# An antibody Fv against an Acinetobacter Arm DNA-binding domain

The starting design is an antibody Fv directed at an Arm DNA-binding domain-containing protein from Acinetobacter. All structures and binding effects here are computed, not measured.

Target: MSLTEIKVRQAHCKEKTCFLSDEDGLSLKIEPNGRKSWSYRYTDPKTKKRRRIQLGLYPDLSLKKARQVRDDFRDNNFCFEKET

Starting design: VH: QVQLQQSDAELVKPGASVKISCKASGYPSTKNNMHWVKQKPEQGLEWIGYINVKKGTAKYNEKFKGKATLTADKSSSTAYMQLNSLTSEDSAVYFCKMNYYDYWGQGTTLTVSS VL: DIVMTQSQKFMSTSLGNRVSVTCKASQNIDFMLAWFQQKPGQSPKTLIYSATNAASGVPDRFTGSGSGTDFTLTINNVQSEDLAEYFCQQFIYKPETFGGGTKLEIK

Predicted complex (target, then binder):
């Protein structure tokens, strides 16, 4: 399910770090202390290993900008792809 | 094997335009981005942008908008960079590269002189 | 724009030594950094991608380390053919940016 600006702003996790999914490998990582950061998961095109990177902190990196970074990765073959 | 073959060196006058080519061979065609990089002695490397050869869409470094135009011919697996309104500041070696295959073209030297 | 800083412009060493080339990003780029080698008169060649992964055909004596903002290319057992300039590049944010380079000389 896609995120909205309201969902991102209001998101909280009580006891453990949690993730709220957007689309195509992008998610919001939320820590109990209230820190929010963008996470992108993809399959390395050379090694075929799944990898996860932290993009930047919300709100410094907005939902719109985080999606742009994800799309740039995908356009350059760092794609979140389902296993066939 | 992946190979990137660029067009030959160019000597041109100020105000002219030039079109540099980069032909790719030996690679899968499914996700093709061709990146372009400028290298001047003492000034290092600058990223110009990329073209998605399959879609024909480009993304530019703002510094090079209006200076560079990226195009592609999907049928020949060739990317092109046109540089307009040339000045001495455009004299450099220009490289194409593909991130997926970790390959660089051999470089095309552009000399702009009166 | 993210500034990539290679604080050492020149390094000199002897055959067989170990050298470390450093690169610092102006903000967090996680592991999305590549290292390139450029020999005089040649095009760059990729040595390391994603901070630590050696590219095909790269000798084991080249290793990459670091994440976040501080990255290191280590060359063990330096050989004469390692005479080159070494550049880092971030590729997480646009525009993609390069370090200023480090020229390695061998005495």
């Amino acid at each position: 399910m896609s995120l909205t600006e309201i969902k991102v702003r209001q998101a909280h996790c009580k006891e453990k770090t949690c993730f709220l999914s957007d689309e195509d490998g992008l998610s919001l990582k939320i820590e109990p202390n209230g820190r929010k950061s963008w996470s992108y998961r993809y399959t390395d095109p050379k090694t075929k290993k799944r990898r996860r990177i932290q993009l930047g902190l919300y709100p410094d990196l907005s939902l719109k900008k985080a999606r742009q970074v994800r799309d740039d990765f995908r356009d350059n073959n760092f794609c979140f792809e389902k296993e066939t | 094997q992946v190979q990137l073959q660029q067009s030959d060196a160019e000597l041109v006058k100020p105000g002219a335009s030039v079109k540099i080519s980069c032909k790719a061979s030996g690679y899968p065609s499914t996700k093709n981005n061709m990146h372009w990089v400028k290298q001047k002695p003492e000034q290092g490397l600058e990223w110009i942008g990329y073209i998605n050869v399959k879609k024909g869409t480009a993304k530019y470094n703002e510094k090079f908008k209006g200076k560079a135009t990226l195009t592609a011919d999907k049928s020949s697996s060739t990317a092109y960079m046109q540089l307009n309104s040339l000045t001495s500041e455009d004299s450099a070696v220009y490289f194409c590269k593909m991130n997926y295959y970790d390959y660089w073209g051999q470089g095309t030297t552009l000399t702009v002189s009166s | 724009d993210i500034v990539m800083t290679q604080s050492q412009k020149f390094m000199s060493t002897s055959l067989g030594n170990r050298v470390s080339v450093t690169c610092k990003a102006s903000q967090n780029i996680d592991f999305m950094l590549a290292w390139f080698q450029q020999k005089p008169g040649q095009s760059p060649k990729t040595l390391i991608y994603s901070a630590t992964n050696a590219a095909s055909g790269v000798p084991d004596r080249f290793t990459g380390s670091g994440s976040g903002t501080d990255f290191t290319l280590t060359i063990n057992n330096v050989q004469s053919e390692d005479l080159a300039e070494y550049f880092c590049q971030q590729f997480i944010y646009k525009p993609e940016t390069f370090g200023g380079g480090t020229k390695l000389e061998i005495k």

The prefixes H: and L: mark the binder's heavy and light chains, and unprefixed residues belong to the target. Numbering is sequential along each chain.

The heavy chain meets the polar end of a target helix. H:K59 and H:K55 form salt bridges with D72 and D75, while neighbouring side chains hydrogen-bond to D75 and N76. The light chain covers a more hydrophobic patch that includes I53, L55, F73 and F78. Each mutant is compared with the working design, meaning the best so far.

## CDR-H3 and the adjoining light-chain surface

H:Y100G and L:M32I, when placed in the starting design, shift predicted binding unfavorably. The tyrosine rests against P45 and N77, and the methionine against I53, F73 and F78. Glycine removes a whole ring and loosens the backbone, a plausible cost, but the mutant cannot be placed reliably and neither swap is isolated.

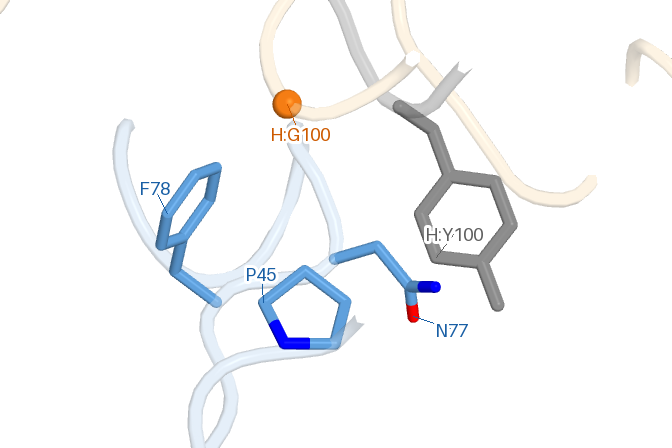
H:Y100G is shown near P45, N77 and F78, with the old side chain gray, the new one orange and target residues blue. Here and below, any dashes link polar atoms that lie close in one sampled model; the description keeps to bonds found in a majority of the models.

As a result of H:D102N and L:Y49D, predicted affinity is lost. Both original residues engage K46, the aspartate through a salt bridge and the framework tyrosine through packing. The mutant's position is uncertain, but the new acid apparently cannot make up for the missing charge and ring.

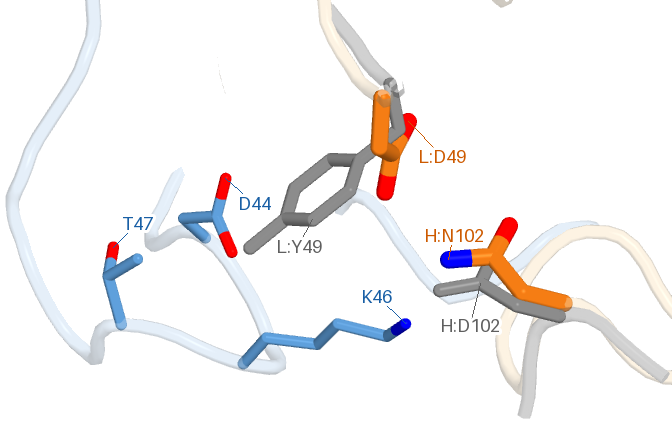
L:Y49D and H:D102N appear beside D44, K46 and T47, with the mutant laid onto the earlier pose.

Taken together, H:Y100I, L:F91L and L:I92V are predicted to disfavor binding. Each shrinks a contacting side chain: H:Y100 at P45 and N77, L:F91 at F78, and L:I92 at L55 and F73. Looser packing is a reasonable guess, though no dependable structure confirms it. The starting design stays.

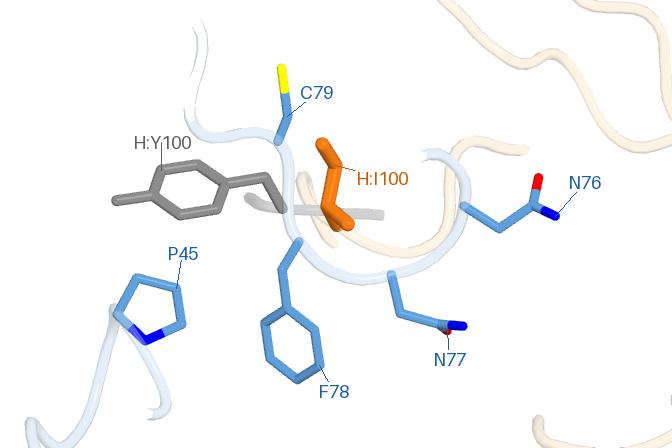
H:Y100I is shown with P45, N76, N77 and F78.

Relative to the starting design, L:M32I and L:N53D greatly strengthen the modelled association. L:I32 keeps I53 and F73 but gives up F78. Where L:N53 only grazes R51, L:D53 forms salt bridges with K49 and R51, despite lying near the like-charged D44. Charge pairing probably contributes, and the less flexible isoleucine may too. Its presence here also suggests that H:Y100G is the liability in the first mutant. Both swaps enter the working design.

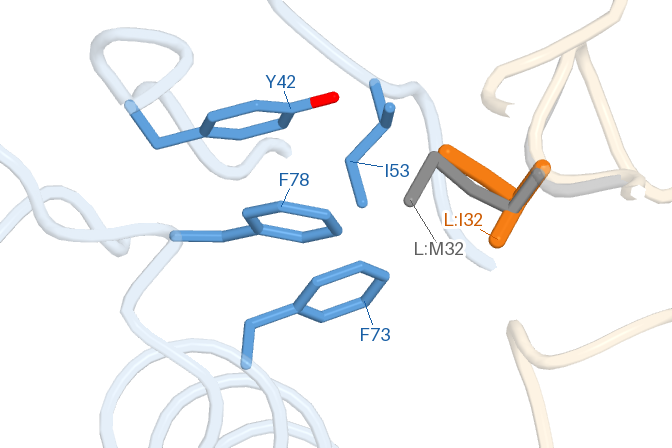
L:M32I is shown among Y42, I53, F73 and F78.

## The light-chain loops and CDR-H1

In the working design, L:D30H and L:I92V shift computed binding sharply for the worse. L:D30 lies against I53 and hydrogen-bonds to the Q54 backbone, whereas histidine merely brushes L55. The shorter L:V92 loses its hold on L55. The binder also moves, breaking heavy-chain bonds to D75 and N76, so local changes seem to spread across the interface.

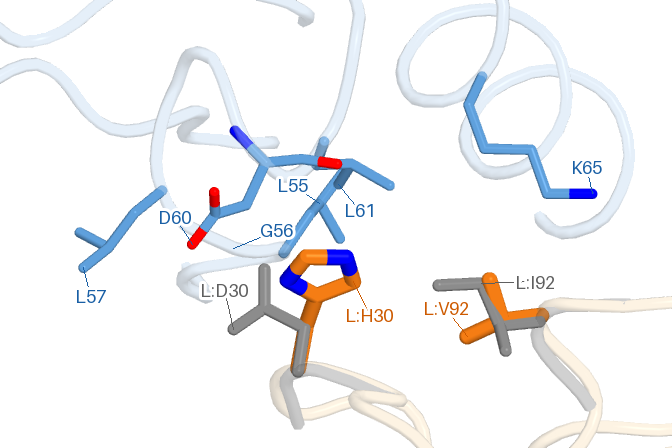
L:D30H and L:I92V appear near L55, G56 and L61, with the old binder laid onto the new pose.

With H:N32K and L:I92V, much predicted affinity is lost. Lysine still touches N77 but lacks the asparagine's hydrogen bond, and valine meets F73 instead of L55. H:N52 and H:K55 both release D75. Every mutant carrying L:I92V fares worse, which hints that isoleucine's extra carbon matters, although other swaps always accompany it.

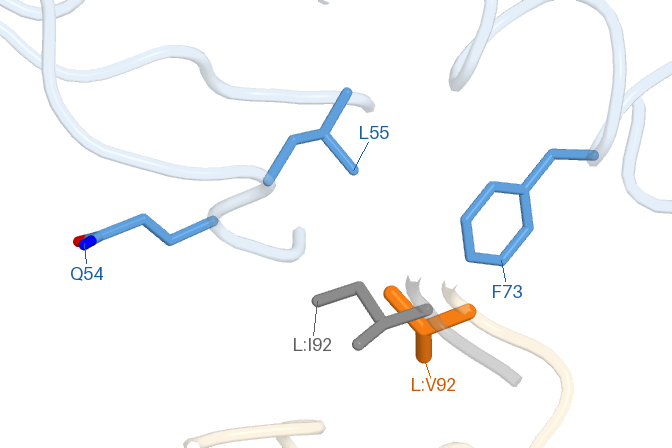
L:I92V is shown with Q54, L55 and F73.

As a pair, L:Y93D and L:K94P appear to strongly disfavor modelled binding. In the working design, the tyrosine covers V69 and hydrogen-bonds to the G56 backbone, while the lysine lies along D72. The mutant has no trustworthy placement. Making this loop more negative beside an acidic helix could hurt, as could losing the ring or constraining the backbone with proline.

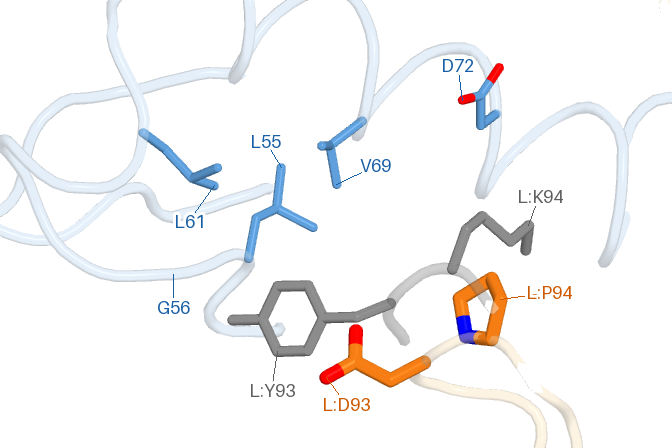
L:Y93D and L:K94P are shown near G56, V69 and D72.

Compared with the working design, H:K31R and H:N33Y greatly weaken the predicted association. H:K31 makes only glancing contact with N77, and H:N33 sits against N76. A tyrosine may be too bulky there, but the mutant's geometry is too uncertain to tell. The working design is unchanged.

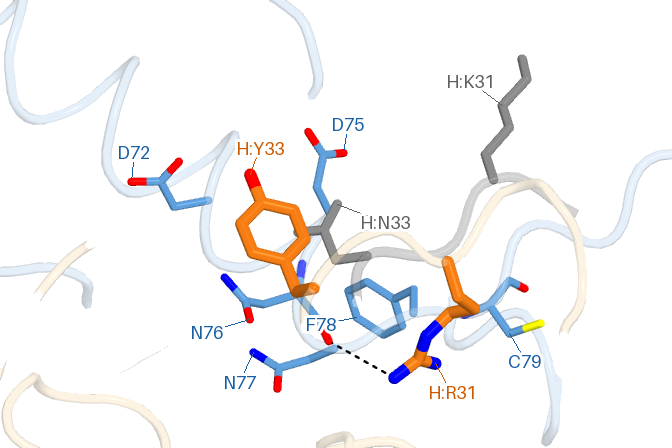
H:N33Y and H:K31R are shown with D75, N76 and N77.

## The acidic helix and the strand surface

Introducing H:Y50H and L:Y93K shifts predicted binding unfavorably. H:Y50 hydrogen-bonds to D72 and D75, while the shorter histidine scarcely reaches D72. L:K93 finds no stable partner in place of G56 and V69, and its neighbours lose L55 and D72. New heavy-chain hydrogen bonds to N77 and the D75 backbone seem insufficient compensation.

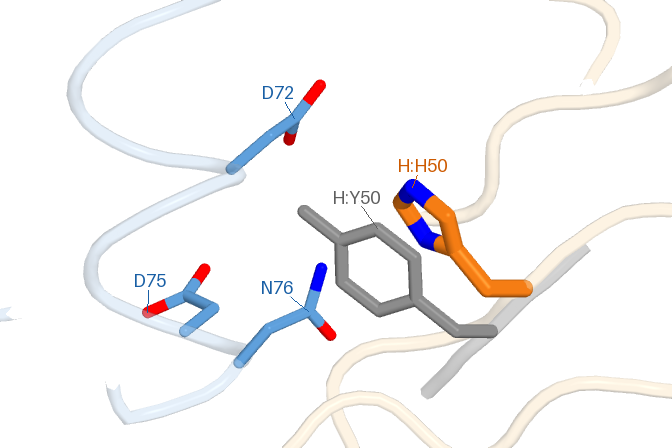
H:Y50H is shown beside D72, D75 and N76.

As a result of H:P28T, H:T30D and L:F31I, predicted affinity is gained. Heavy position 28 has no lasting target contact before or after. H:D30 gains a backbone hydrogen bond to N77, perhaps because CDR-H1 settles differently without proline. L:I31 retains R51 and I53 but drops the phenylalanine's contacts with Y42 and R52, and L:F91 loosens from F78. The contacts alone do not clearly explain the gain. All three swaps are carried forward.

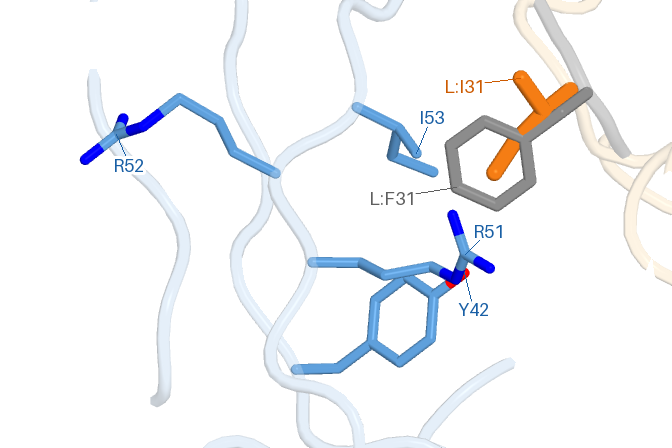
L:F31I is shown with Y42, R51, R52 and I53.

Taken as a set, H:Y50W, L:Y49W and L:K94P are expected to disfavor binding. H:W50 leans on D72 and N76 but loses the hydrogen bond to D75. L:W49 leaves D44 and K46 for F78, and L:P94 hardly meets D72 as the binder shifts. Both tyrosines hydrogen-bond to aspartates, suggesting that their hydroxyls offer something a larger ring does not.

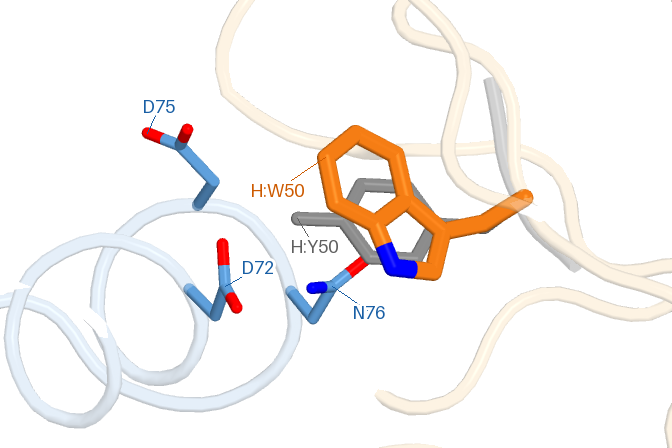
H:Y50W is shown beside D72, D75 and N76.

Relative to the working design, H:Y100W, L:D30E and L:I92G greatly weaken the computed association. Tryptophan keeps N76 and F78, adding P45 and a hydrogen bond to the N76 backbone. However, the longer L:E30 loses the Q54 backbone bond, glycine removes the side chain that fits against L55 and F73, and L:Y93 releases G56. These light-chain losses probably outweigh anything the tryptophan adds.

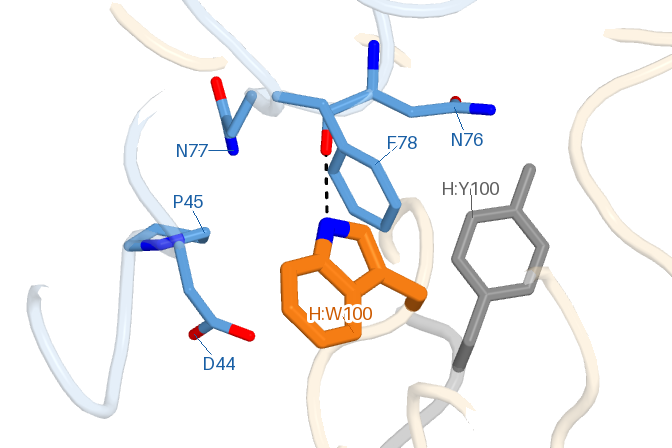
H:Y100W is shown among P45, N76, N77 and F78.

H:Y50R, H:K59Y and L:I32A, when placed in the working design, shift predicted binding very unfavorably. Arginine trades the hydrogen bond to D75 for a salt bridge with D72, while H:Y59 loses the lysine's bridge to that same residue. Alanine only skims I53 and F73. The binder moves, and although L:K94 now pairs with D72, H:K55 and L:Y93 lose their partners. Rearranged charges apparently cannot offset these losses, and the swaps are dropped.

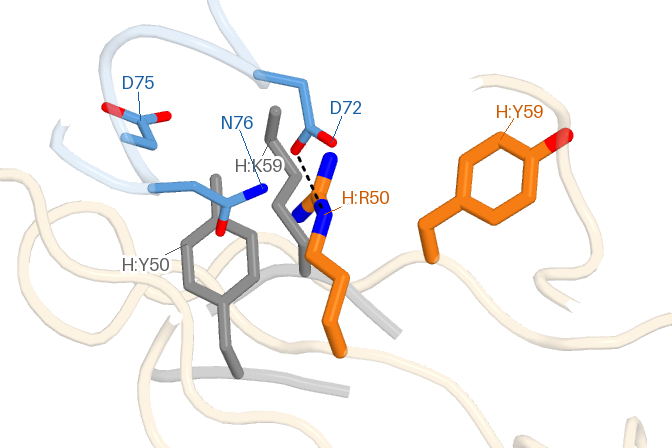
H:Y50R and H:K59Y are shown with D72, D75 and N76.

## CDR-L3 and the heavy-chain rim

With L:F91Q and L:Y93H, modelled affinity is gained. L:F91 by now has only marginal contact with F73 and F78, so a glutamine without a steady partner probably sacrifices little. Histidine exchanges the G56 backbone bond for one to the L55 backbone, and rests against L61 instead of V69. L:K94 gains a salt bridge with D72. This reseating of CDR-L3 may outweigh the hydrogen bonds lost from H:H35 to N76 and from H:Y50 to D75. Both swaps join the working design.

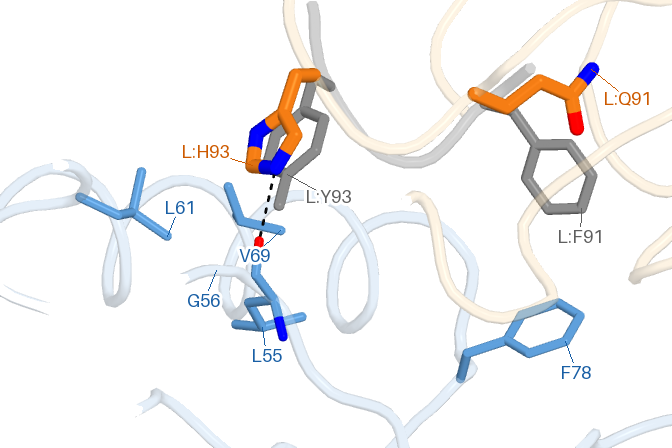
L:Y93H and L:F91Q are shown with L55, G56, L61, V69 and F78.

Together, H:K31N and H:Y101K appear to disfavor computed binding. Heavy position 31 moves from N77 to F80. H:Y101 lies against K46, whereas lysine makes only faint contact, possibly because like charges repel. The binder shifts, regaining the H:H35 bond to N76 but losing the L:Y49 bond to D44 and the L:H93 contact with L61. Neither swap is kept.

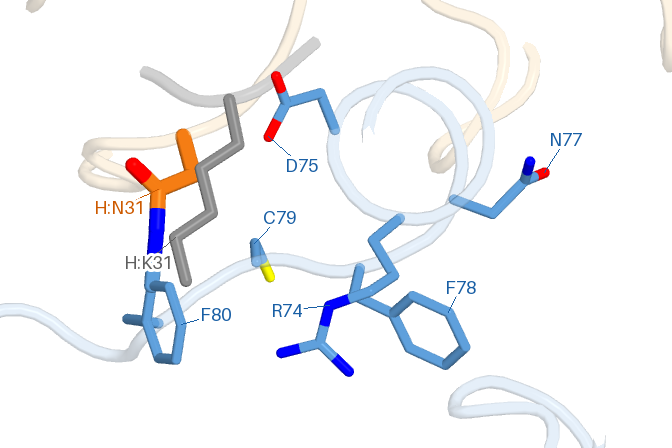
H:K31N is shown near N77, F78 and F80.

## The whole interface

The best design carries H:P28T, H:T30D, L:F31I, L:M32I, L:N53D, L:F91Q and L:Y93H. Its interface is modelled with confidence, and its predicted binding is far better than the starting design's.

Final design: VH: QVQLQQSDAELVKPGASVKISCKASGYTSDKNNMHWVKQKPEQGLEWIGYINVKKGTAKYNEKFKGKATLTADKSSSTAYMQLNSLTSEDSAVYFCKMNYYDYWGQGTTLTVSS VL: DIVMTQSQKFMSTSLGNRVSVTCKASQNIDIILAWFQQKPGQSPKTLIYSATDAASGVPDRFTGSGSGTDFTLTINNVQSEDLAEYFCQQQIHKPETFGGGTKLEIK

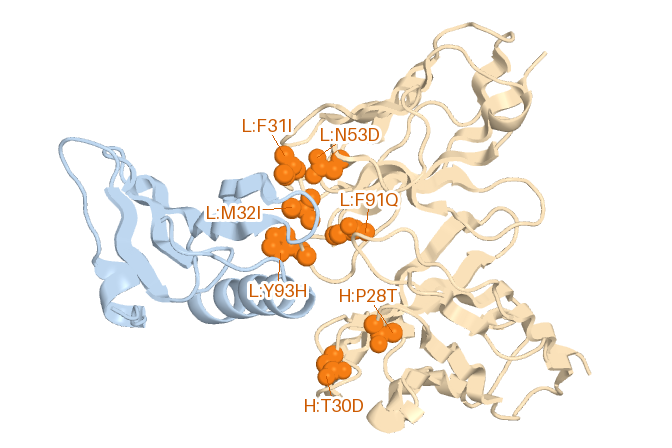
The final complex shows the target in pale blue and the binder in pale orange, with side chains that differ from the start as orange spheres.

Because the swaps come in groups, preferences at single positions remain inferences. At the centre, the predictions favor branched hydrophobic side chains, with L:I31, L:I32 and L:I92 covering I53, L55 and F73. Nearby, they favor aspartates: L:D53 for K49 and R51, and L:D30 for the Q54 backbone. Light position 93 suits a ring that can hydrogen-bond to the target backbone.

At the acidic helix, the favored design presents H:K55, H:K59 and L:K94 to D72 and D75, supported by hydrogen bonds from H:Y50 and H:N52. Tyrosines complete the rim, with H:Y100 at N76 and F78, H:Y101 at K46 and L:Y49 at D44.

The predictions argue against shrinking L:I32, L:I92 or H:Y100, replacing L:D30, H:Y50 or L:Y49, placing aspartate or lysine at light position 93, or putting proline at light position 94.